The target is a response regulator receiver protein from Xanthobacter.

Target sequence: MIVSNEAPGFVVHVVDDDPAVCNSLKFALEVDGFNVRTYAGSADVLAAELSHGGCMIVDYNLPGLNGLDLLRELDRRDVHLPAFLITSNPALHVRSRATAQGVAIIEKPLLGNQLSEAVRDSFARSGRC

Starting minibinder: HILSPAERRAVARAAAKRRLTRVKKLLADFEREYGGTPDPLNRFKMGRARRTIAELEQFLREN

The predicted pose of the binder on its target:
Amino acid sequence: MIVSNEAPGFVVHVVDDDPAVCNSLKFALEVDGFNVRTYAGSADVLAAELSHGGCMIVDYNLPGLNGLDLLRELDRRDVHLPAFLITSNPALHVRSRATAQGVAIIEKPLLGNQLSEAVRDSFARSGRC
Amino acid sequence: HILSPAERRAVARAAAKRRLTRVKKLLADFEREYGGTPDPLNRFKMGRARRTIAELEQFLREN
Repeated sequence: MIVSNEAPGFVVHVVDDDPAVCNSLKFALEVDGFNVRTYAGSADVLAAELSHGGCMIVDYNLPGLNGLDLLRELDRRDVHLPAFLITSNPALHVRSRATAQGVAIIEKPLLGNQLSEAVRDSFARSGRC
Repeated sequence: HILSPAERRAVARAAAKRRLTRVKKLLADFEREYGGTPDPLNRFKMGRARRTIAELEQFLREN
């Protein structure tokens, strides 16, 4: 099917303080047909009204709260979106924390289709018709 | 309300045209901003966008 992954309530939220990373990920995901919003850091995410549908792609290294702390804070605020932690060369303690929080790690550089496939799987599980 | 086969084709063609326009604009804007910088990851992503354009164009020729 050539019809894209367009669902009005499904938004991919990309959080990274590097605008080149945000723009590159937004481009790739929008080409695949997803609706994408980008955020430069944890403060911007926490100030936003996040949709009930969608998923989060969060860089670990953020100013202020790191990516895992941000996801924990969103959980405390009853924002429960599937989330993927993107990071380069994660230390063992980061891997352990992500596992304990039930957050999948996708390592940079994001070669191939790994991120798009993960987002597509999350979209399929949302049950949108 | 159930769409006929002809109505389904028309909806699919309209969606393909909209997506083709969108992907072409996305690629043009990205190439303007990043196309002059050597970056294998960006080159890969632009290549994927060009293949998507080719697939949509082929669909519209055949349907």

All structures and binding effects here are computed, reflecting how a structure prediction model judges the interface, and none is measured.

Round 1 makes R48A and F59V in the binder's second helix, where Arg48 forms a salt bridge with target Asp32 and a hydrogen bond with target Asn113, and Phe59 rests on target Ile2. The pair is predicted to bind worse and cannot be placed with confidence. Either truncation could be responsible. The starting design remains the running best, which changes only when a round improves on it.

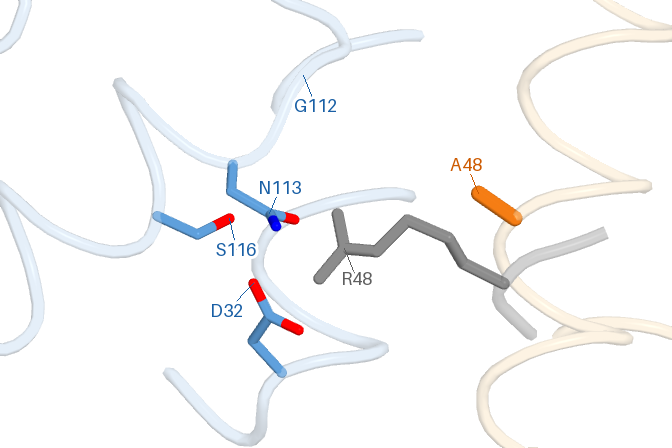
R48A near target Asp32, Asn113 and Ser116, with the old side chain gray, the new one orange and target residues blue. Each close-up shows one of several predicted models, with close polar atoms joined by dashes; only those that persist from model to model count as bonds in the text.

Round 2 combines L27E and F59K. Leu27, in the binder's first helix, grazes target Phe27, while Phe59 covers target Ile2. Predicted binding is far worse, again without a reliable pose. Both edits put charge beside a hydrophobic surface, a plausible cost.

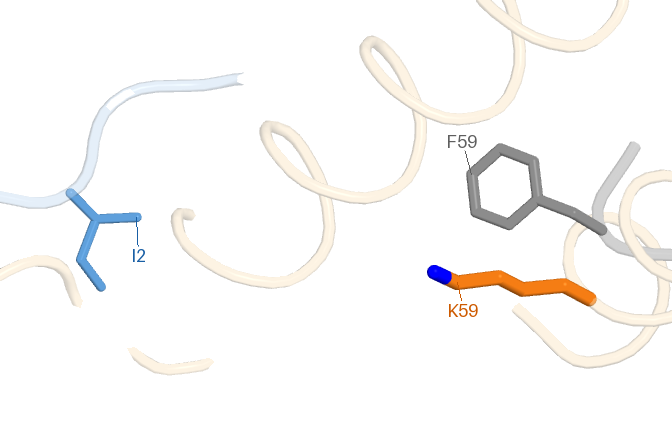
F59K beside target Ile2.

Round 3 brings Y34H and D39F. Tyr34, late in the first helix, packs against and hydrogen-bonds to target Asn23, while Asp39, in the connecting loop, has no stable partner. This design is predicted to bind better and becomes the running best. His34 keeps the packing without the hydrogen bond, and Phe39 lies across target Ala20, Val21 and Ser24. That new nonpolar coverage is an appealing explanation, though the edits are not separated.

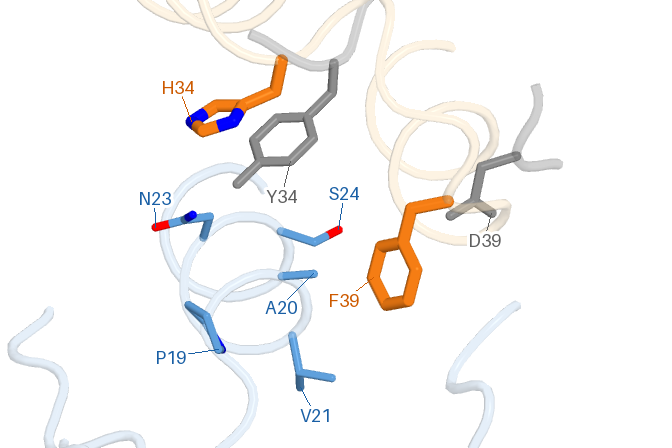
Y34H and D39F with target Ala20, Val21, Asn23 and Ser24.

Round 4 tries F30Y on the first-helix ring that sits against target Asn23, Ser24 and Phe27. The edit is predicted to be very harmful, and no dependable pose emerges. Perhaps this site has neither room nor a partner for a hydroxyl.

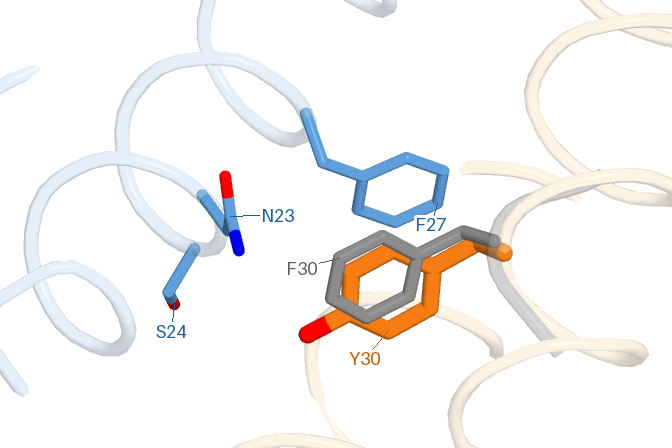
F30Y among target Asn23, Ser24 and Phe27.

In round 5, P40E replaces a proline that opens the second helix and only brushes target Leu111. It is predicted to be helpful and is carried forward. Glu40 packs on Leu111, presumably through its methylenes, and glutamate generally suits a helix's first turn.

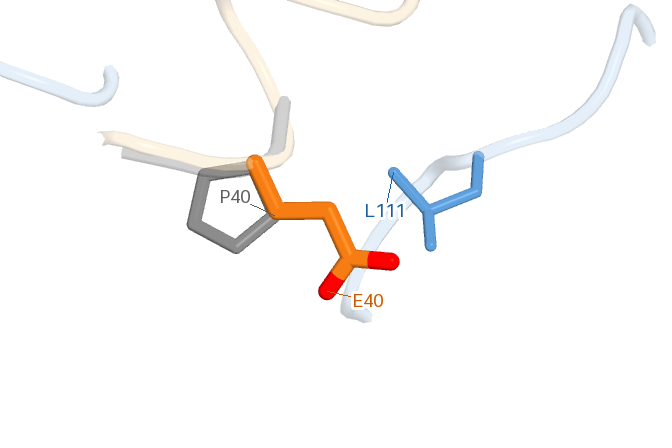
P40E next to target Leu111.

Round 6 makes K45Y in the second helix, where the lysine lies along target Phe27 and Ala28 and hydrogen-bonds to the target backbone at Leu110. The design is predicted to bind better, so the tyrosine joins the running best. It preserves those contacts and adds target Leu25. A ring probably fills this largely nonpolar site better than a flexible, charged chain.

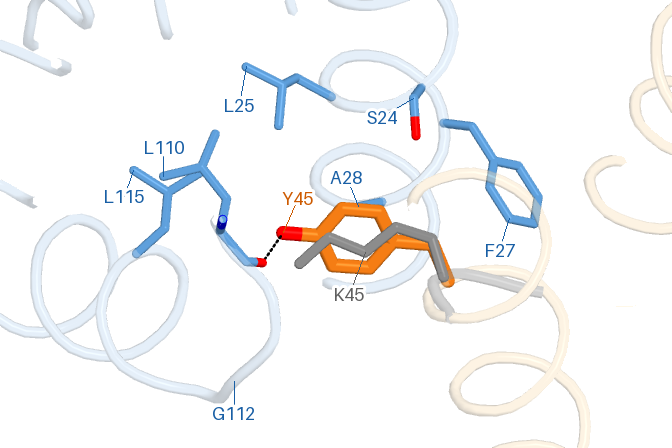
K45Y with target Leu25, Phe27, Ala28 and Leu110.

Round 7 pairs L27W with R48L. Binder Leu27 now packs on target Phe27, and Arg48 bonds to target Asp32, Ser116 and the Ala28 backbone. Together the edits are predicted to be harmful. Trp27 hardly reaches the target ring and Leu48 holds no lasting contact, so either loss may contribute.

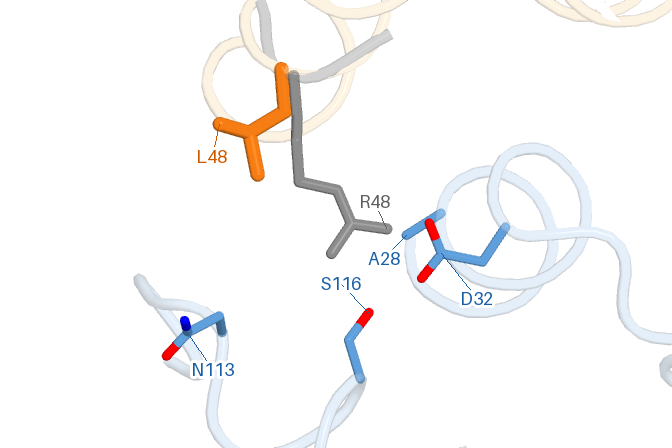
R48L near target Ala28, Asp32 and Ser116.

Round 8 introduces F30R and F39H, replacing the binder rings on target Asn23, Ser24 and Phe27 and on target Ala20 and Val21, respectively. The result is predicted to bind far worse. Arg30 hydrogen-bonds to Ser24 and the Asn23 backbone, but His39 retains only Ala20, and binder Leu27 and His34 lose their packing. The new bonds apparently cannot repay the lost fit.

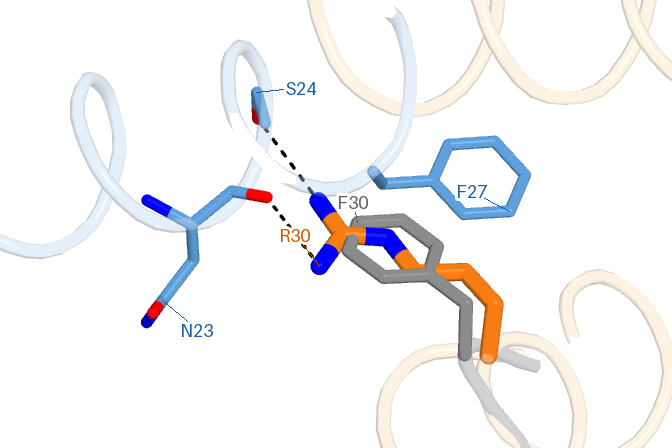
F30R facing target Asn23, Ser24 and Phe27.

Round 9 tests P5A, early in the first helix, where the proline has no steady contact with the target. The edit is predicted to be harmless, with binding about unchanged, and is not kept. Ala5 is equally uninvolved, as expected away from the interface.

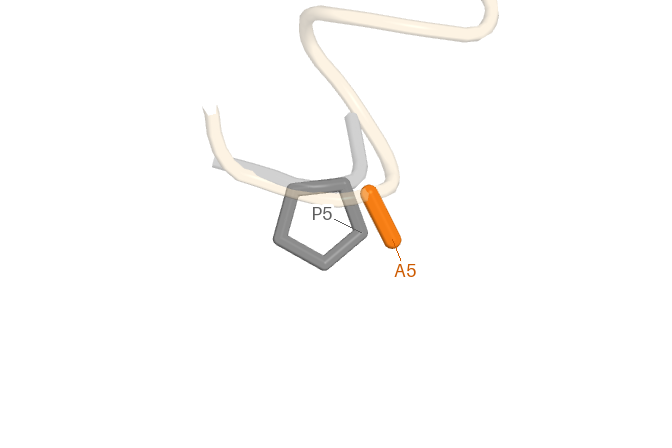
P5A, with no target residue close enough to draw.

Round 10 makes A49M at a second-helix alanine tucked against target Phe27 and Val31. Binding is predicted to be far worse, and the pose becomes uncertain. The helix likely approaches too closely here to accommodate methionine.

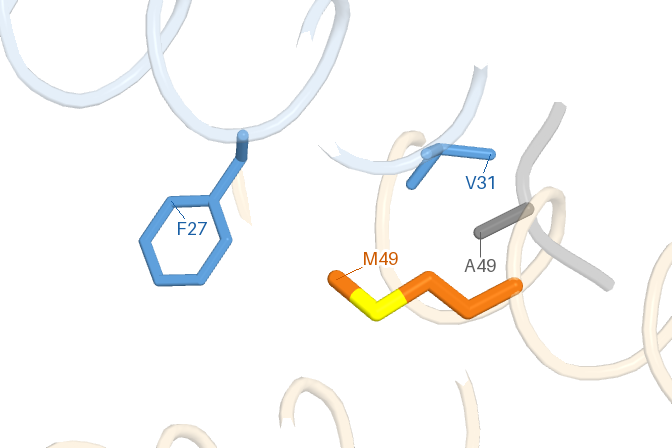
A49M against target Phe27 and Val31.

Round 11 combines L26V and F59Y. Leu26, in the first helix, spans target Phe27, Glu30 and Val31, and Phe59 currently touches target Met1. The pair is predicted to bind worse. Val26 no longer reaches Val31, Tyr59 has no consistent contact, and binder Arg19 loses its bond to the Val31 backbone and sits near the like charge of target Arg120. Any of these could matter.

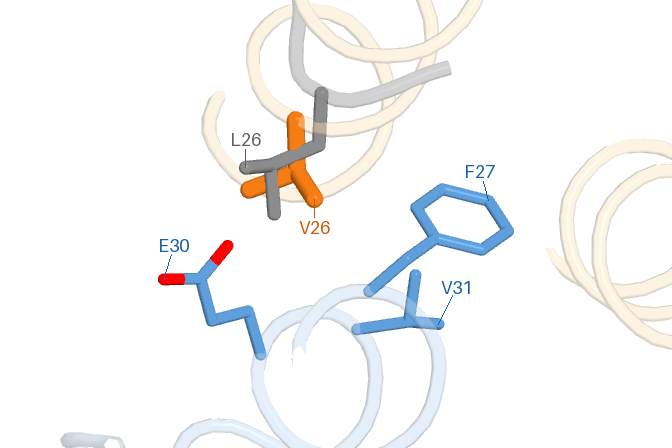
L26V with target Phe27, Glu30 and Val31.

Round 12 tries T52Q, where a second-helix threonine just skims target Val31. It is predicted to be harmless but no better, so the threonine stays. Gln52 only brushes target Val31 and Asp32, seemingly too lightly to count.

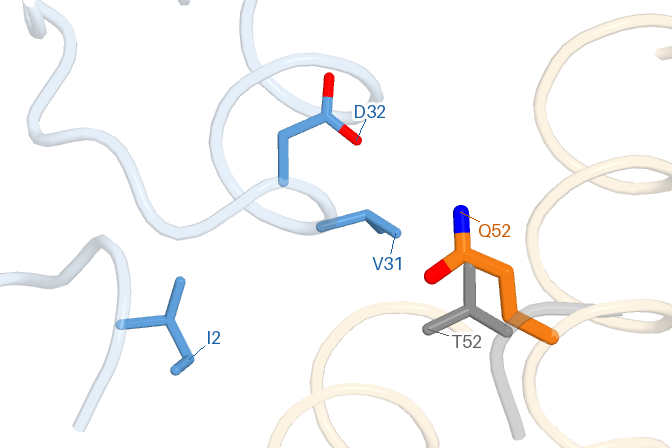
T52Q near target Ile2, Val31 and Asp32.

Round 13 makes F44E and Y45R. Binder Phe44 covers target Leu111 and Gly112, while Tyr45 contacts target Leu25, Phe27, Ala28 and the Leu110 backbone. The combination is predicted to be very harmful. Glu44 bonds to the Gly112 backbone and Arg45 to Ser24, but Phe44's packing and the Leu25 contact disappear. As in round 8, hydrogen bonds seem a poor exchange for aromatic packing.

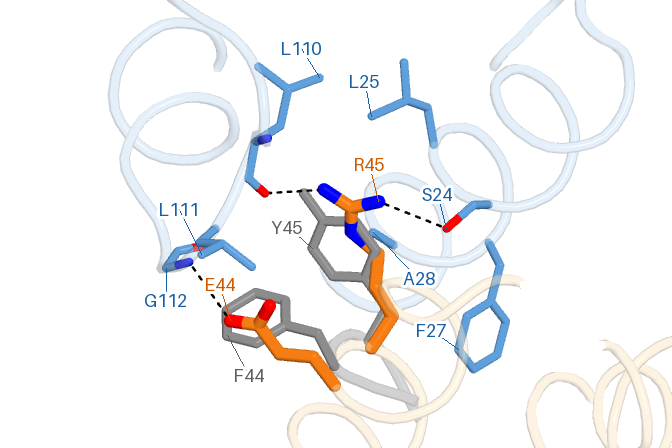
Y45R and F44E with target Leu25, Phe27, Leu110, Leu111 and Gly112.

In round 14, L41F replaces a second-helix leucine that touches target Ser24 and Leu110. The design is predicted to bind far worse. Phe41 packs along the target loop at Pro109, Leu110 and Leu111 but leaves Ser24, and binder Asn42 loses its hydrogen bond to that serine. These contacts do not readily explain so large a drop.

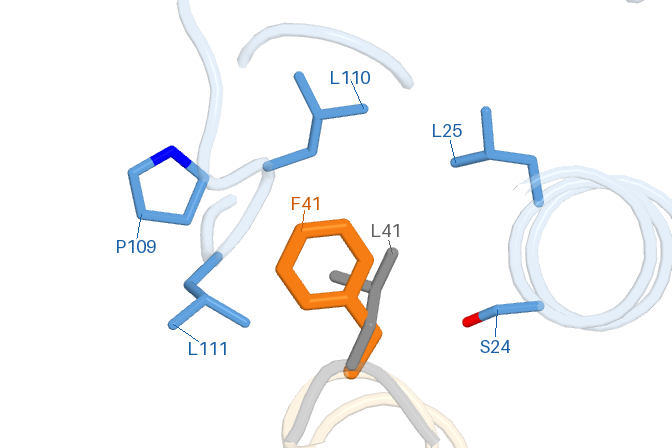
L41F between target Ser24 and Pro109, Leu110 and Leu111.

Round 15 tests F30M, at the binder ring over target Asn23, Ser24 and Phe27. This edit is predicted to be very harmful. Met30 keeps only Phe27, and binder Leu27 and His34 come away from the target. Hydrophobicity alone seems insufficient, and phenylalanine's shape may also position its neighbours.

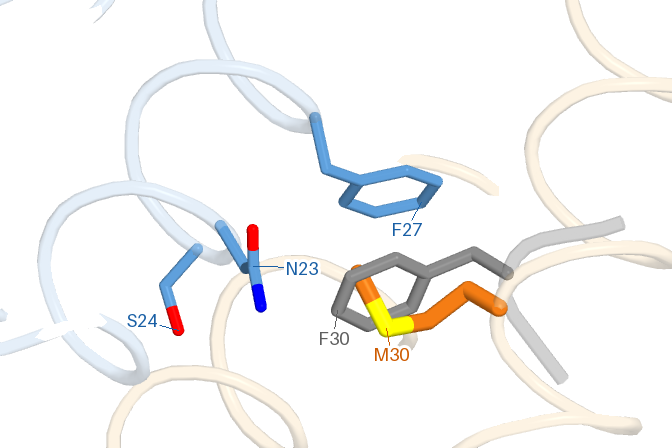
F30M with target Asn23, Ser24 and Phe27.

Round 16 makes H34G, removing the binder side chain that leans on target Asn23. Predicted binding is worse. Gly34 offers no regular contact, and glycine may also loosen the end of the helix.

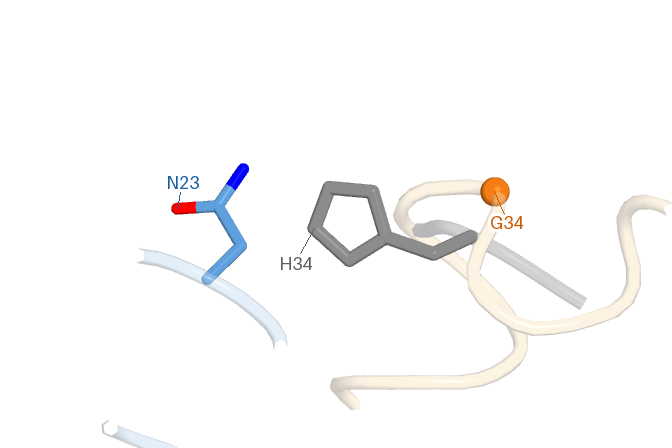
H34G beside target Asn23.

Round 17 pairs F30N with F39V, at the binder rings covering target Asn23, Ser24 and Phe27, and target Ala20 and Val21. The pair is predicted to bind worse. Asn30 holds only Phe27 and Val39 only Ala20, so reduced coverage is the likely cause. The contacts do not show why this costs less than F30M alone.

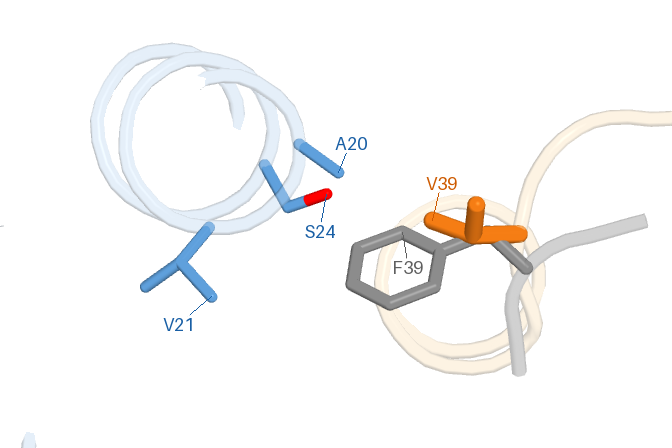
F39V near target Ala20, Val21 and Ser24.

Round 18 tries R48W on the binder arginine linked to target Asp32, Ser116 and the Ala28 backbone. It is predicted to be harmful. Trp48 hydrogen-bonds to Asp32 and packs on that residue, Asn113 and Ser116, while binder Arg19 picks up a salt bridge to Asp32. Even so, this polar patch appears to prefer arginine's charge and reach at position 48, consistent with rounds 1 and 7.

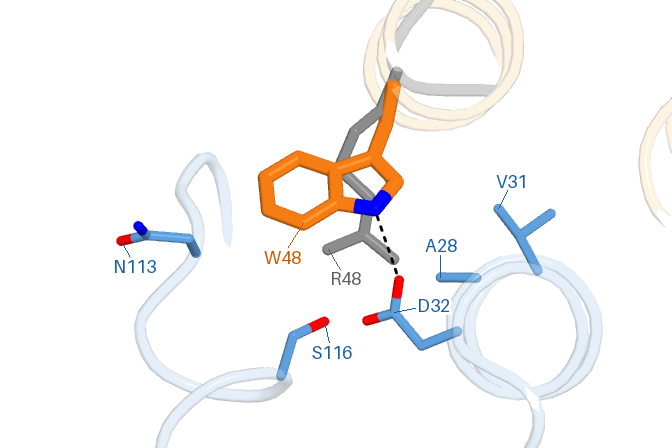
R48W among target Ala28, Asp32, Asn113 and Ser116.

Round 19 brings L41Y and T52Y. Binder Leu41 touches target Ser24 and Leu110, and Thr52 grazes target Val31. The design is predicted to bind better, and both edits are kept. Tyr41 spans target Ser24, Leu25 and Pro109 through Leu111, and hydrogen-bonds to the Leu110 backbone. Tyr52 packs on Val31 and bonds to the target backbone at Ile2. Binder Asn42 loses its Ser24 bond, just as with Phe41, so that loss need not be decisive. The hydroxyl may anchor Tyr41 in a way phenylalanine cannot, but Tyr52 could also account for the gain.

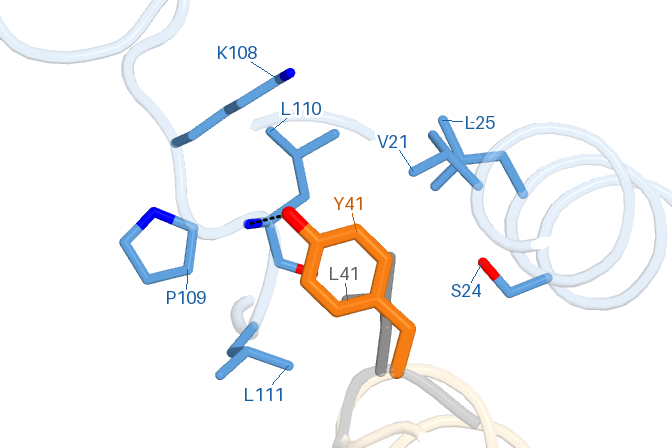
L41Y with target Ser24, Leu25, Pro109, Leu110 and Leu111.

This is the best design overall, carrying Y34H, D39F, P40E, L41Y, K45Y and T52Y. It is predicted to bind far better than the start, with a confidently modelled interface.

Final minibinder: HILSPAERRAVARAAAKRRLTRVKKLLADFEREHGGTPFEYNRFYMGRARRYIAELEQFLREN

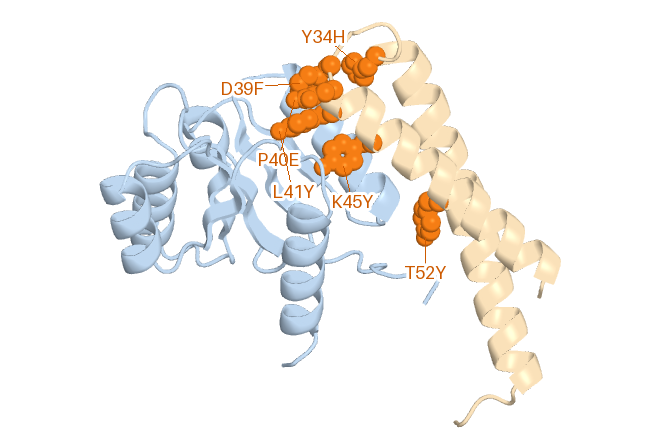
The final complex, with the target pale blue, the binder pale orange and side chains that differ from the start as orange spheres.

The predictions favor a binder that covers the target helix from Ala20 to Asp32, and the loop from Pro109 to Gly112, with well-fitted nonpolar and aromatic side chains. Around target Phe27 and Val31, that means phenylalanine at binder position 30, a small residue at 49 and tyrosine at 45, each supported by single edits. Arg48 suits the polar patch at target Asp32, His34 supplies packing on target Asn23, and Glu40 does better than proline beside target Leu111.

Evidence from paired edits is less specific, but supports binder Leu26 and Leu27 on the target helix, Phe39 over target Ala20 and Val21, Phe44 on the loop, and Phe59 near the target's N-terminus. Tyrosines at binder positions 41 and 52 together combine packing with backbone hydrogen bonds. The predictions argue against trading the interface rings for charged or smaller residues, crowding position 49, removing the charge at 48, or assuming that similar rings are interchangeable: tyrosine at 30 and phenylalanine at 41 are both predicted to be very harmful.